# Side-chain swaps in a minibinder against the transgelin CH domain

The target was the calponin-homology (CH) domain of transgelin from *Schizosaccharomyces pombe*.

Target sequence: SQLEKEAREWIEETLHTKLNAQLDLLDQLQSGVILCRICKEALGANIRYKESNMPFVQMENISAFINYAQQVVHVPSQDMFQTSDLFERRNDEQVLRSIHSFSRYAA

Starting binder sequence: MSKLKRFLKRLLRKLRRLKGKLTGEQLIEAFFSEFRKWSRENNPSGYISQEELEEIQFYFDEVLKVAYS

Backbone model:
């Protein structure tokens, strides 16, 4: 979708990297690592995260991102996705809208 | 019983009692909030062994059952 394309481009520009164009964006975000990297590397966040295949660790990363987005970046609650929206792919559109909102409020 | 396991058991019990009062997503976020608070006081290095991670995962799976039931 256009929203997905825009989110991918923003992430790549923000981190100065290329994501795998052959893979689904939200699959690449599932671990929460990329979202936490944005906070730490682009915004200087004091945020802890880990690369792991364990669901708890991945959901912990996602939770840390959500907390930073709401508490520091001040993304409105109605724009913010919940952990299961991304981890279990329960609401892809909300995840994408959150990223878009995050990019505006972080600017 | 380890300090970590005792904490996880108490937390699971508390979240079960809150089932009807919080949404499933609120229960999940409550787990992470309490775990972060406990960790700051009881594991400041942030190191967690593989055995401890597996134990945490077990209790977290129980929380997910409560959250999604």

Every structure and outcome described here was computed, and none rests on a binding measurement.

## Contacts with target S63 and the region around E88

The first mutant carried R36M, in the binder's helix 2, where the arginine had hydrogen-bonded to target S63. The modelled interface deteriorated, and the binder could no longer be placed with confidence. Methionine has much of arginine's reach but no hydrogen-bond donor in its side chain, so the polar tip probably mattered.

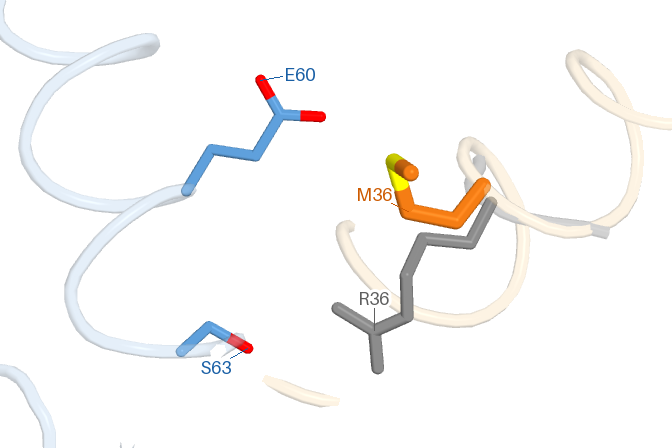
R36M laid onto the earlier design's pose near target E60 and S63, with the old side chain in gray, the new one in orange and target residues in blue. The close-ups each come from a single predicted structure, whose polar contacts are dashed; the text counts only contacts that most of the models share.

Near the end of helix 3, Y68E replaced a tyrosine that rested against target E88. Here too the modelled interface deteriorated relative to the starting design, and no reliable pose emerged. Repulsion between the two carboxylates was a likely cause.

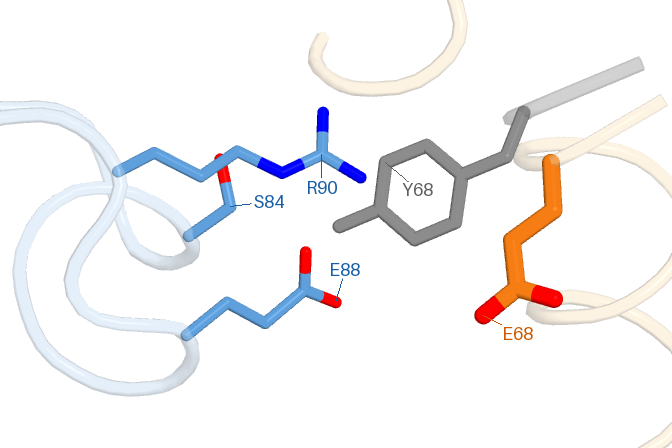
Y68E with target S84, E88 and R90.

Y68R gave that same tyrosine, the neighbour of target E88, a positively charged replacement. The modelled interface improved, and this mutant became the best design so far. R68 formed a salt bridge with target E88, which apparently outweighed the like charge of target R90 nearby. The opposite results for glutamate and arginine suggested that this site responded to the sign of the charge.

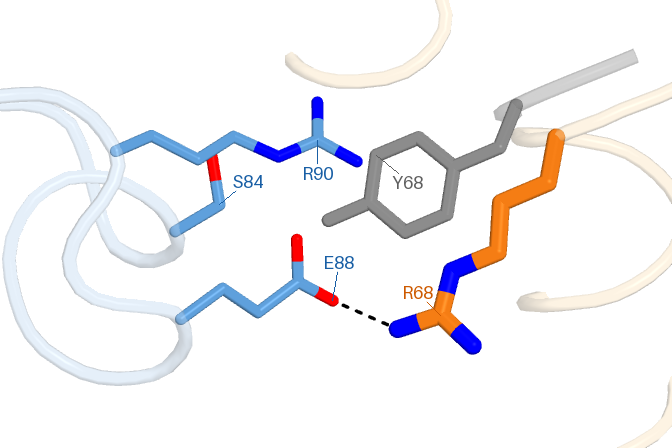
Y68R with target S84, E88 and R90.

In helix 2, E25R reversed the charge of a residue that lay against target Q82 and hydrogen-bonded to target S84. An improvement in the modelled interface followed, and the swap was carried forward. R25 hydrogen-bonded to target Q82, packed against target Q82 and R90, and made a salt bridge with target D85. Binder E29 lost its bond to target S63, but binder E29 and R36 gained bonds to the backbone of target T83 and S63, respectively. The longer side chain may have helped by reaching an acidic partner.

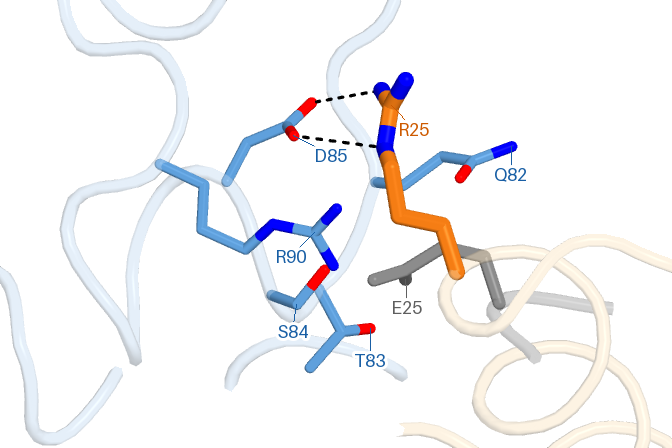
E25R with target Q82, T83, S84, D85 and R90.

## Helix 2, the adjoining loop and the patch around target F56

S39D altered a helix 2 serine that had no lasting contact with the target. The modelled interface deteriorated. D39 found no partner either, but binder R36 lost its bond to the backbone of target S63, and the backbone hydrogen bond to target R48 passed from binder P44 to G46. The effect seemed indirect, perhaps because aspartate sits poorly within a helix.

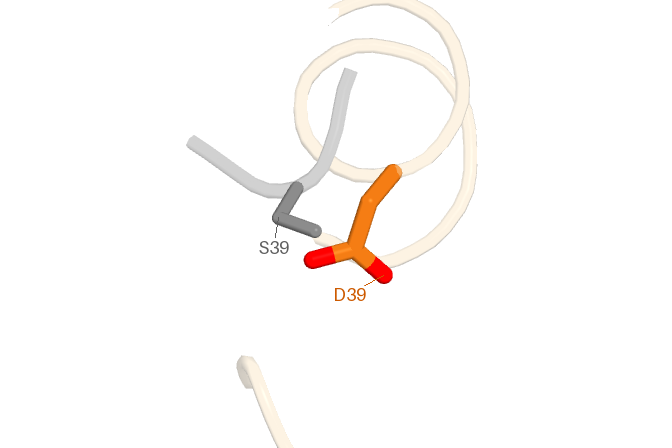
S39D, with no target residue close enough to be drawn.

The next mutant combined M1E, R25E and F32L. M1 had made no steady contact, R25 had engaged target Q82, D85 and R90, and F32 had packed against target F56, M59, E60 and S63. The modelled interface improved greatly, making this the best design so far.

E1 stayed clear of the target, E25 recovered its original contacts, and L32 touched the same residues as the phenylalanine had. Binder E29 regained its bond to target S63, while binder R36 gained a salt bridge with target E60 and packing against target A64. The backbone bonds that had accompanied R25 disappeared. The smaller leucine may have let helix 2 settle differently, but no swap was isolated, so none could be given the credit.

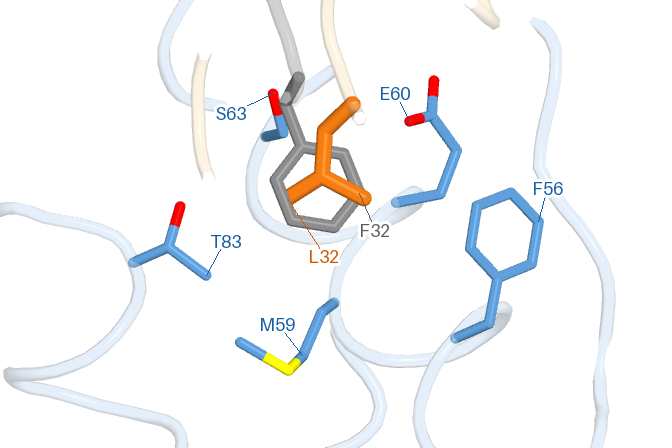
F32L with target F56, M59, E60, S63 and T83.

E29T, R40Y and Q57L were then made together. E29 had hydrogen-bonded to target S63 and T83, and R40 had grazed target R48. Q57, in helix 3, had lain along target M54, P55 and F56 and bonded to the backbone of the last. The modelled interface deteriorated sharply, leaving no dependable pose. Threonine may have been too short to replace the glutamate, and leucine could not make the glutamine's hydrogen bond, but the individual effects remained unknown.

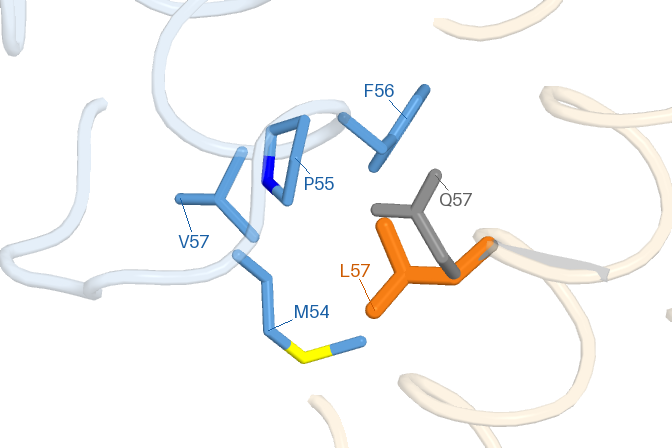
Q57L laid onto the earlier design's pose, with target M54, P55, F56 and V57.

In the loop after helix 2, G46Q added a side chain where glycine had only brushed target R48. The result was a large deterioration of the modelled interface. Q46 made no firmer contact, binder N43 and P44 lost their backbone hydrogen bonds to target R48, and binder R36 left target A64. Glycine permits backbone angles that other residues disfavor, and the loop may have depended on them.

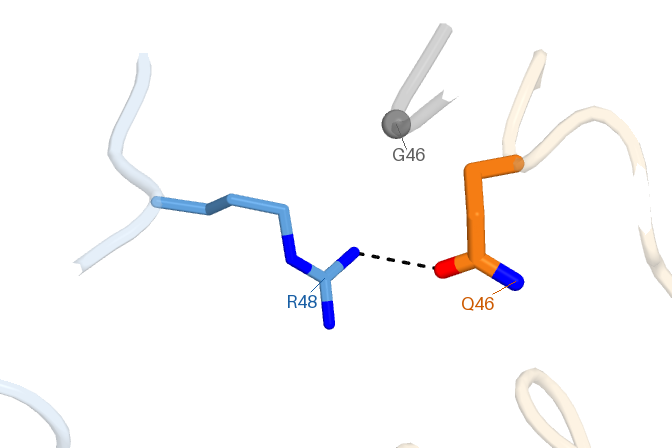
G46Q with target R48.

Another mutant brought together F31I, S45E and Q57Y. F31 had packed on target F56, S45 had lightly touched target R48, and Q57 had held the backbone of target F56 while lying along target M54 to F56. The modelled interface deteriorated severely, and the binder's placement became uncertain. Losing an aromatic ring on one side of target F56 while crowding another side was plausibly harmful, although the swaps could not be separated.

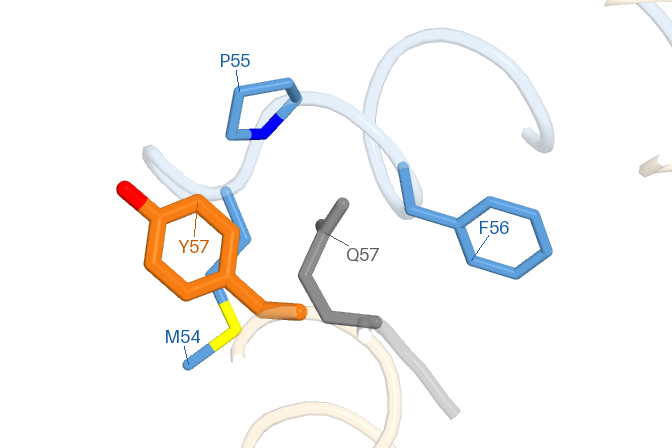
Q57Y with target M54, P55 and F56.

E25L put a hydrophobic side chain in place of the glutamate that contacted target Q82 and S84. The modelled interface deteriorated markedly. L25 packed only against target R90. Binder E29 and L32 shifted contacts from target S63 toward T83, and binder R36 lost its salt bridge with target E60. Since glutamate and arginine had both been accommodated at position 25, the requirement appeared to be hydrogen bonding more than a particular charge.

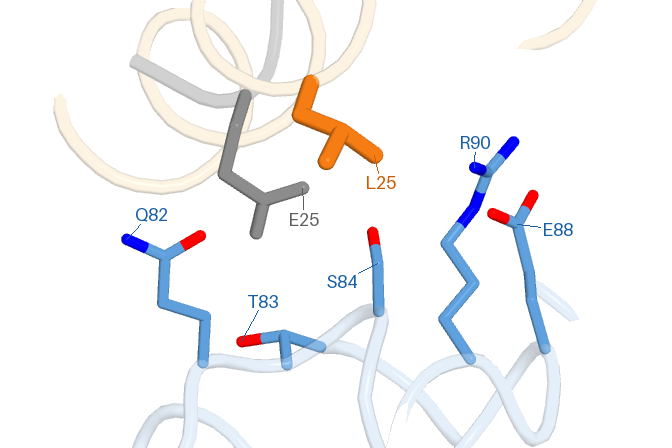
E25L with target Q82, T83, S84, E88 and R90.

With F35R, a helix 2 phenylalanine resting on target F56 became an arginine. This deteriorated the modelled interface. R35 still packed on target F56 and formed a salt bridge with target E60, and binder S39 gained a bond to target R48. However, binder R36 lost its own bridge to target E60, so the swap seemed to have merely relocated an ion pair at the cost of an aromatic ring.

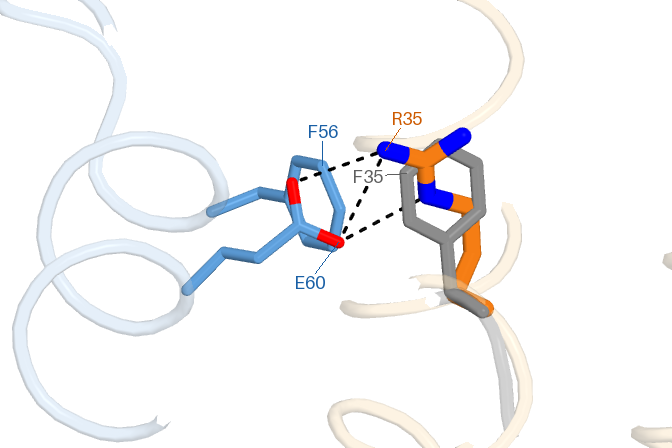
F35R with target F56 and E60.

P44Y replaced the loop proline whose backbone hydrogen-bonded to target R48. A steep deterioration of the modelled interface ensued. Y44 made no steady contact, binder N43 also released target R48, and binder R36 lost target E60 and A64. Proline's ring had probably held the loop in a shape that presented its backbone to the target.

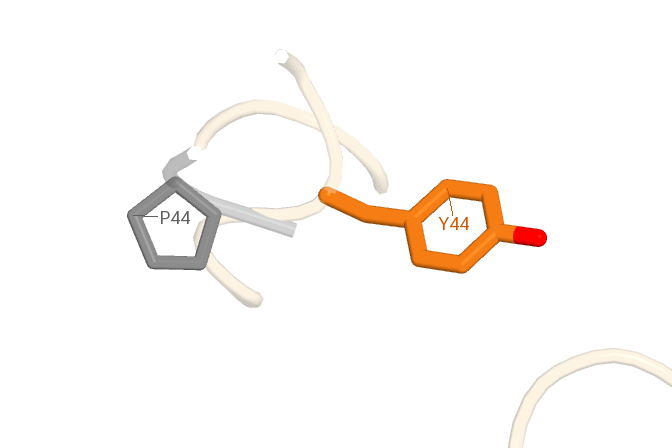
P44Y, with the old binder laid onto the new pose and no target residue close enough to be drawn.

## The target's M54–E60 stretch and its flanks

L32P, F35L and Q57E changed residues that all packed on target F56. L32 had also touched target M59, E60 and S63, and Q57 had contacted target M54 and P55 and the F56 backbone. The modelled interface deteriorated greatly, and the pose shifted. P32 only skimmed the surface, and binder E29 and R36 lost their bonds to target S63. L35 still met target F56, while E57 kept the glutamine's contacts and added a bond to the backbone of target V57. A helix-breaking proline was the likeliest culprit, though it was not tested alone.

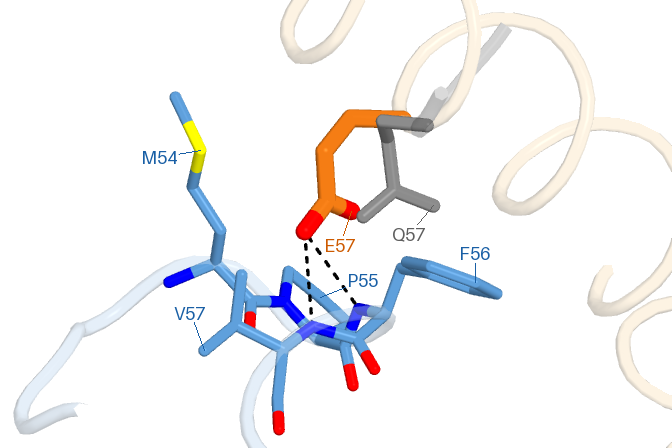
Q57E with target M54, P55, F56 and V57.

I28V, Q50F and R68Q came next. I28 and Q50 had made glancing contact with target M59 and M54, respectively, and R68 had been paired with target E88. Again the modelled interface deteriorated substantially. V28 remained marginal and F50 packed on target M54, but binder Q57 lost that contact, binder R36 left target A64, and Q68 had no steady partner. The missing salt bridge probably contributed, although the other swaps may have shared the blame.

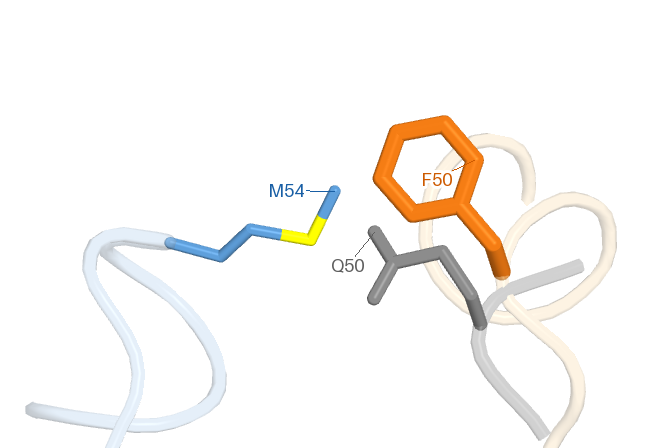
Q50F with target M54.

F35Y added a hydroxyl to the ring that lay against target F56. The modelled interface improved, and the mutant took over as the best design so far. Y35 packed on target F56 as before, so the contacts did not explain the gain. Together with the arginine result, it suggested that an aromatic ring suited this position and that a polar rim was acceptable.

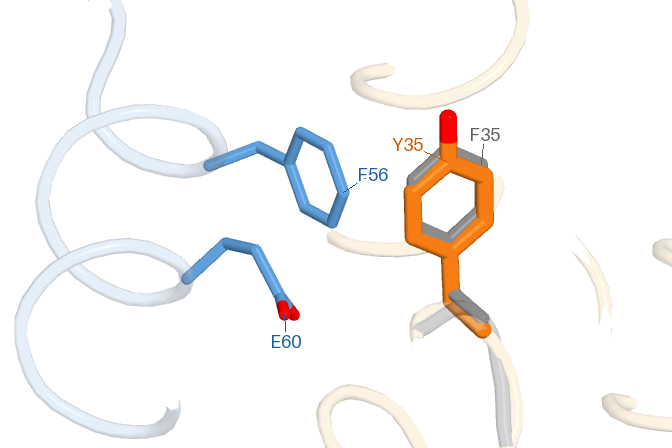
F35Y with target F56 and E60.

F31H, P44M and L53I altered residues that had, respectively, packed on target F56, bonded to target R48 through the backbone, and packed on target M54. The modelled interface deteriorated by a wide margin. I53 retained its contact, but H31 scarcely reached target F56 and M44 scarcely reached target R48. Binder S45 moved against target R48, while binder N43 lost its bond to it. Weaker aromatic packing and a loosened loop were both plausible causes.

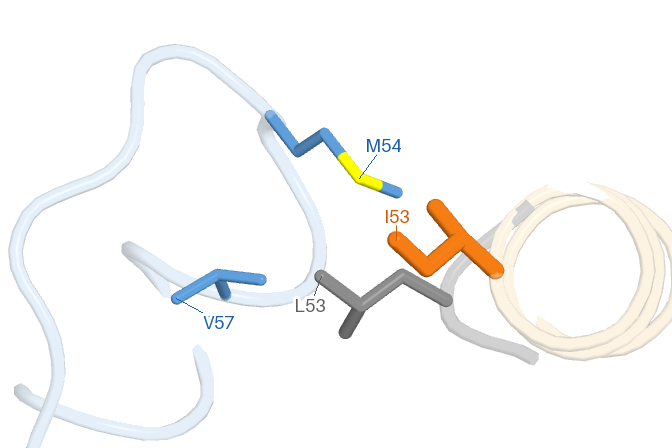
L53I with target M54 and V57.

A further mutant carried K5E, Y35F and R40E. K5, in helix 1, had no steady target contact, and Y35 lay on target F56. R40 had bonded to the backbone of target N46 and packed against target R48 despite their like charges. The modelled interface deteriorated considerably. E5 and E40 had no steady partners, while F35 touched target F56 and E60. Binder S39 gained a bond to target R48, but binder P44 lost one, and binder R36 lost target E60 and A64. The opposite charge at position 40 thus brought no ion pair, though undoing F35Y probably accounted for some of the decline.

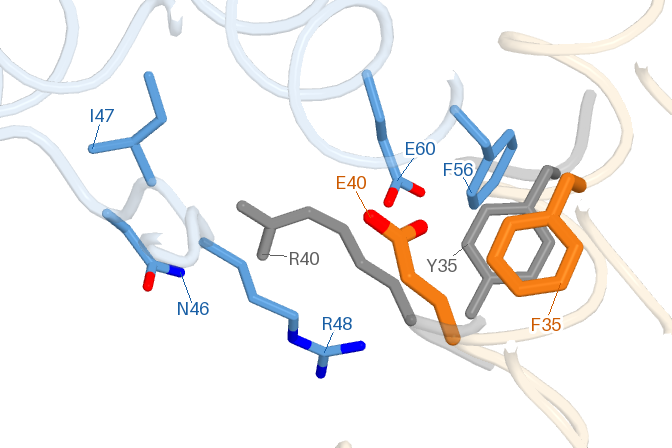
Y35F and R40E with target N46, I47, R48, F56 and E60.

R68F exchanged the arginine paired with target E88 for an aromatic ring. The modelled interface deteriorated strongly. F68 made only faint contact with target E88 and R90. Binder Y35 gained packing on target E60, but binder R36 lost its salt bridge there. As with the earlier swaps at position 68, the result pointed to a preference for positive charge.

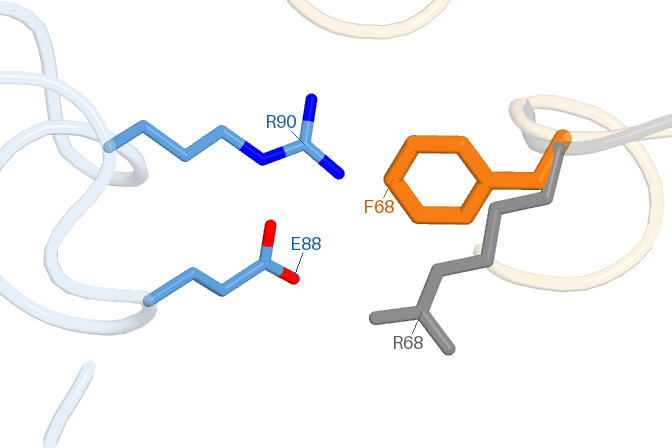
R68F with target E88 and R90.

## The resulting interface

The best design overall was the F35Y mutant, which differed from the start by M1E, F32L, F35Y and Y68R. Its modelled interface was greatly improved and confidently predicted.

Final binder sequence: ESKLKRFLKRLLRKLRRLKGKLTGEQLIEAFLSEYRKWSRENNPSGYISQEELEEIQFYFDEVLKVARS

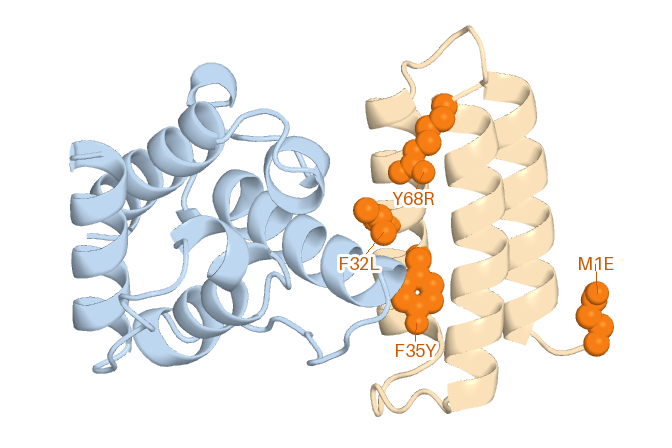
The whole final complex, with the target in pale blue, the binder in pale orange and the side chains that differ from the start as orange spheres.

The predictions favored a hydrophobic pocket around target F56, built from binder F31, L32, Y35, I56 and F60. Binder L32 and F60 also covered target M59, and binder L53 covered target M54. At position 35, tyrosine did better than phenylalanine, and phenylalanine better than arginine. Binder Q57 added a hydrogen bond to the target's F56 backbone, although this position, like 29, 31, 32, 40 and 53, was only varied alongside others.

Around that core, the predictions favored long polar side chains: arginine at binder position 68 for target E88, arginine at 36 for target E60 and S63, glutamate at 29 for target S63 and T83, and a hydrogen-bonding residue at 25 for target Q82 and its neighbours. They also favored keeping binder P44 and G46, which appeared to shape the loop that held target R48 through its backbone.

The models argued against hydrophobic replacements at binder positions 25, 36 and 68, acidic residues at 39 and 68, and probably proline within helix 2. They also gave no support to adding a salt bridge that merely displaced an existing one.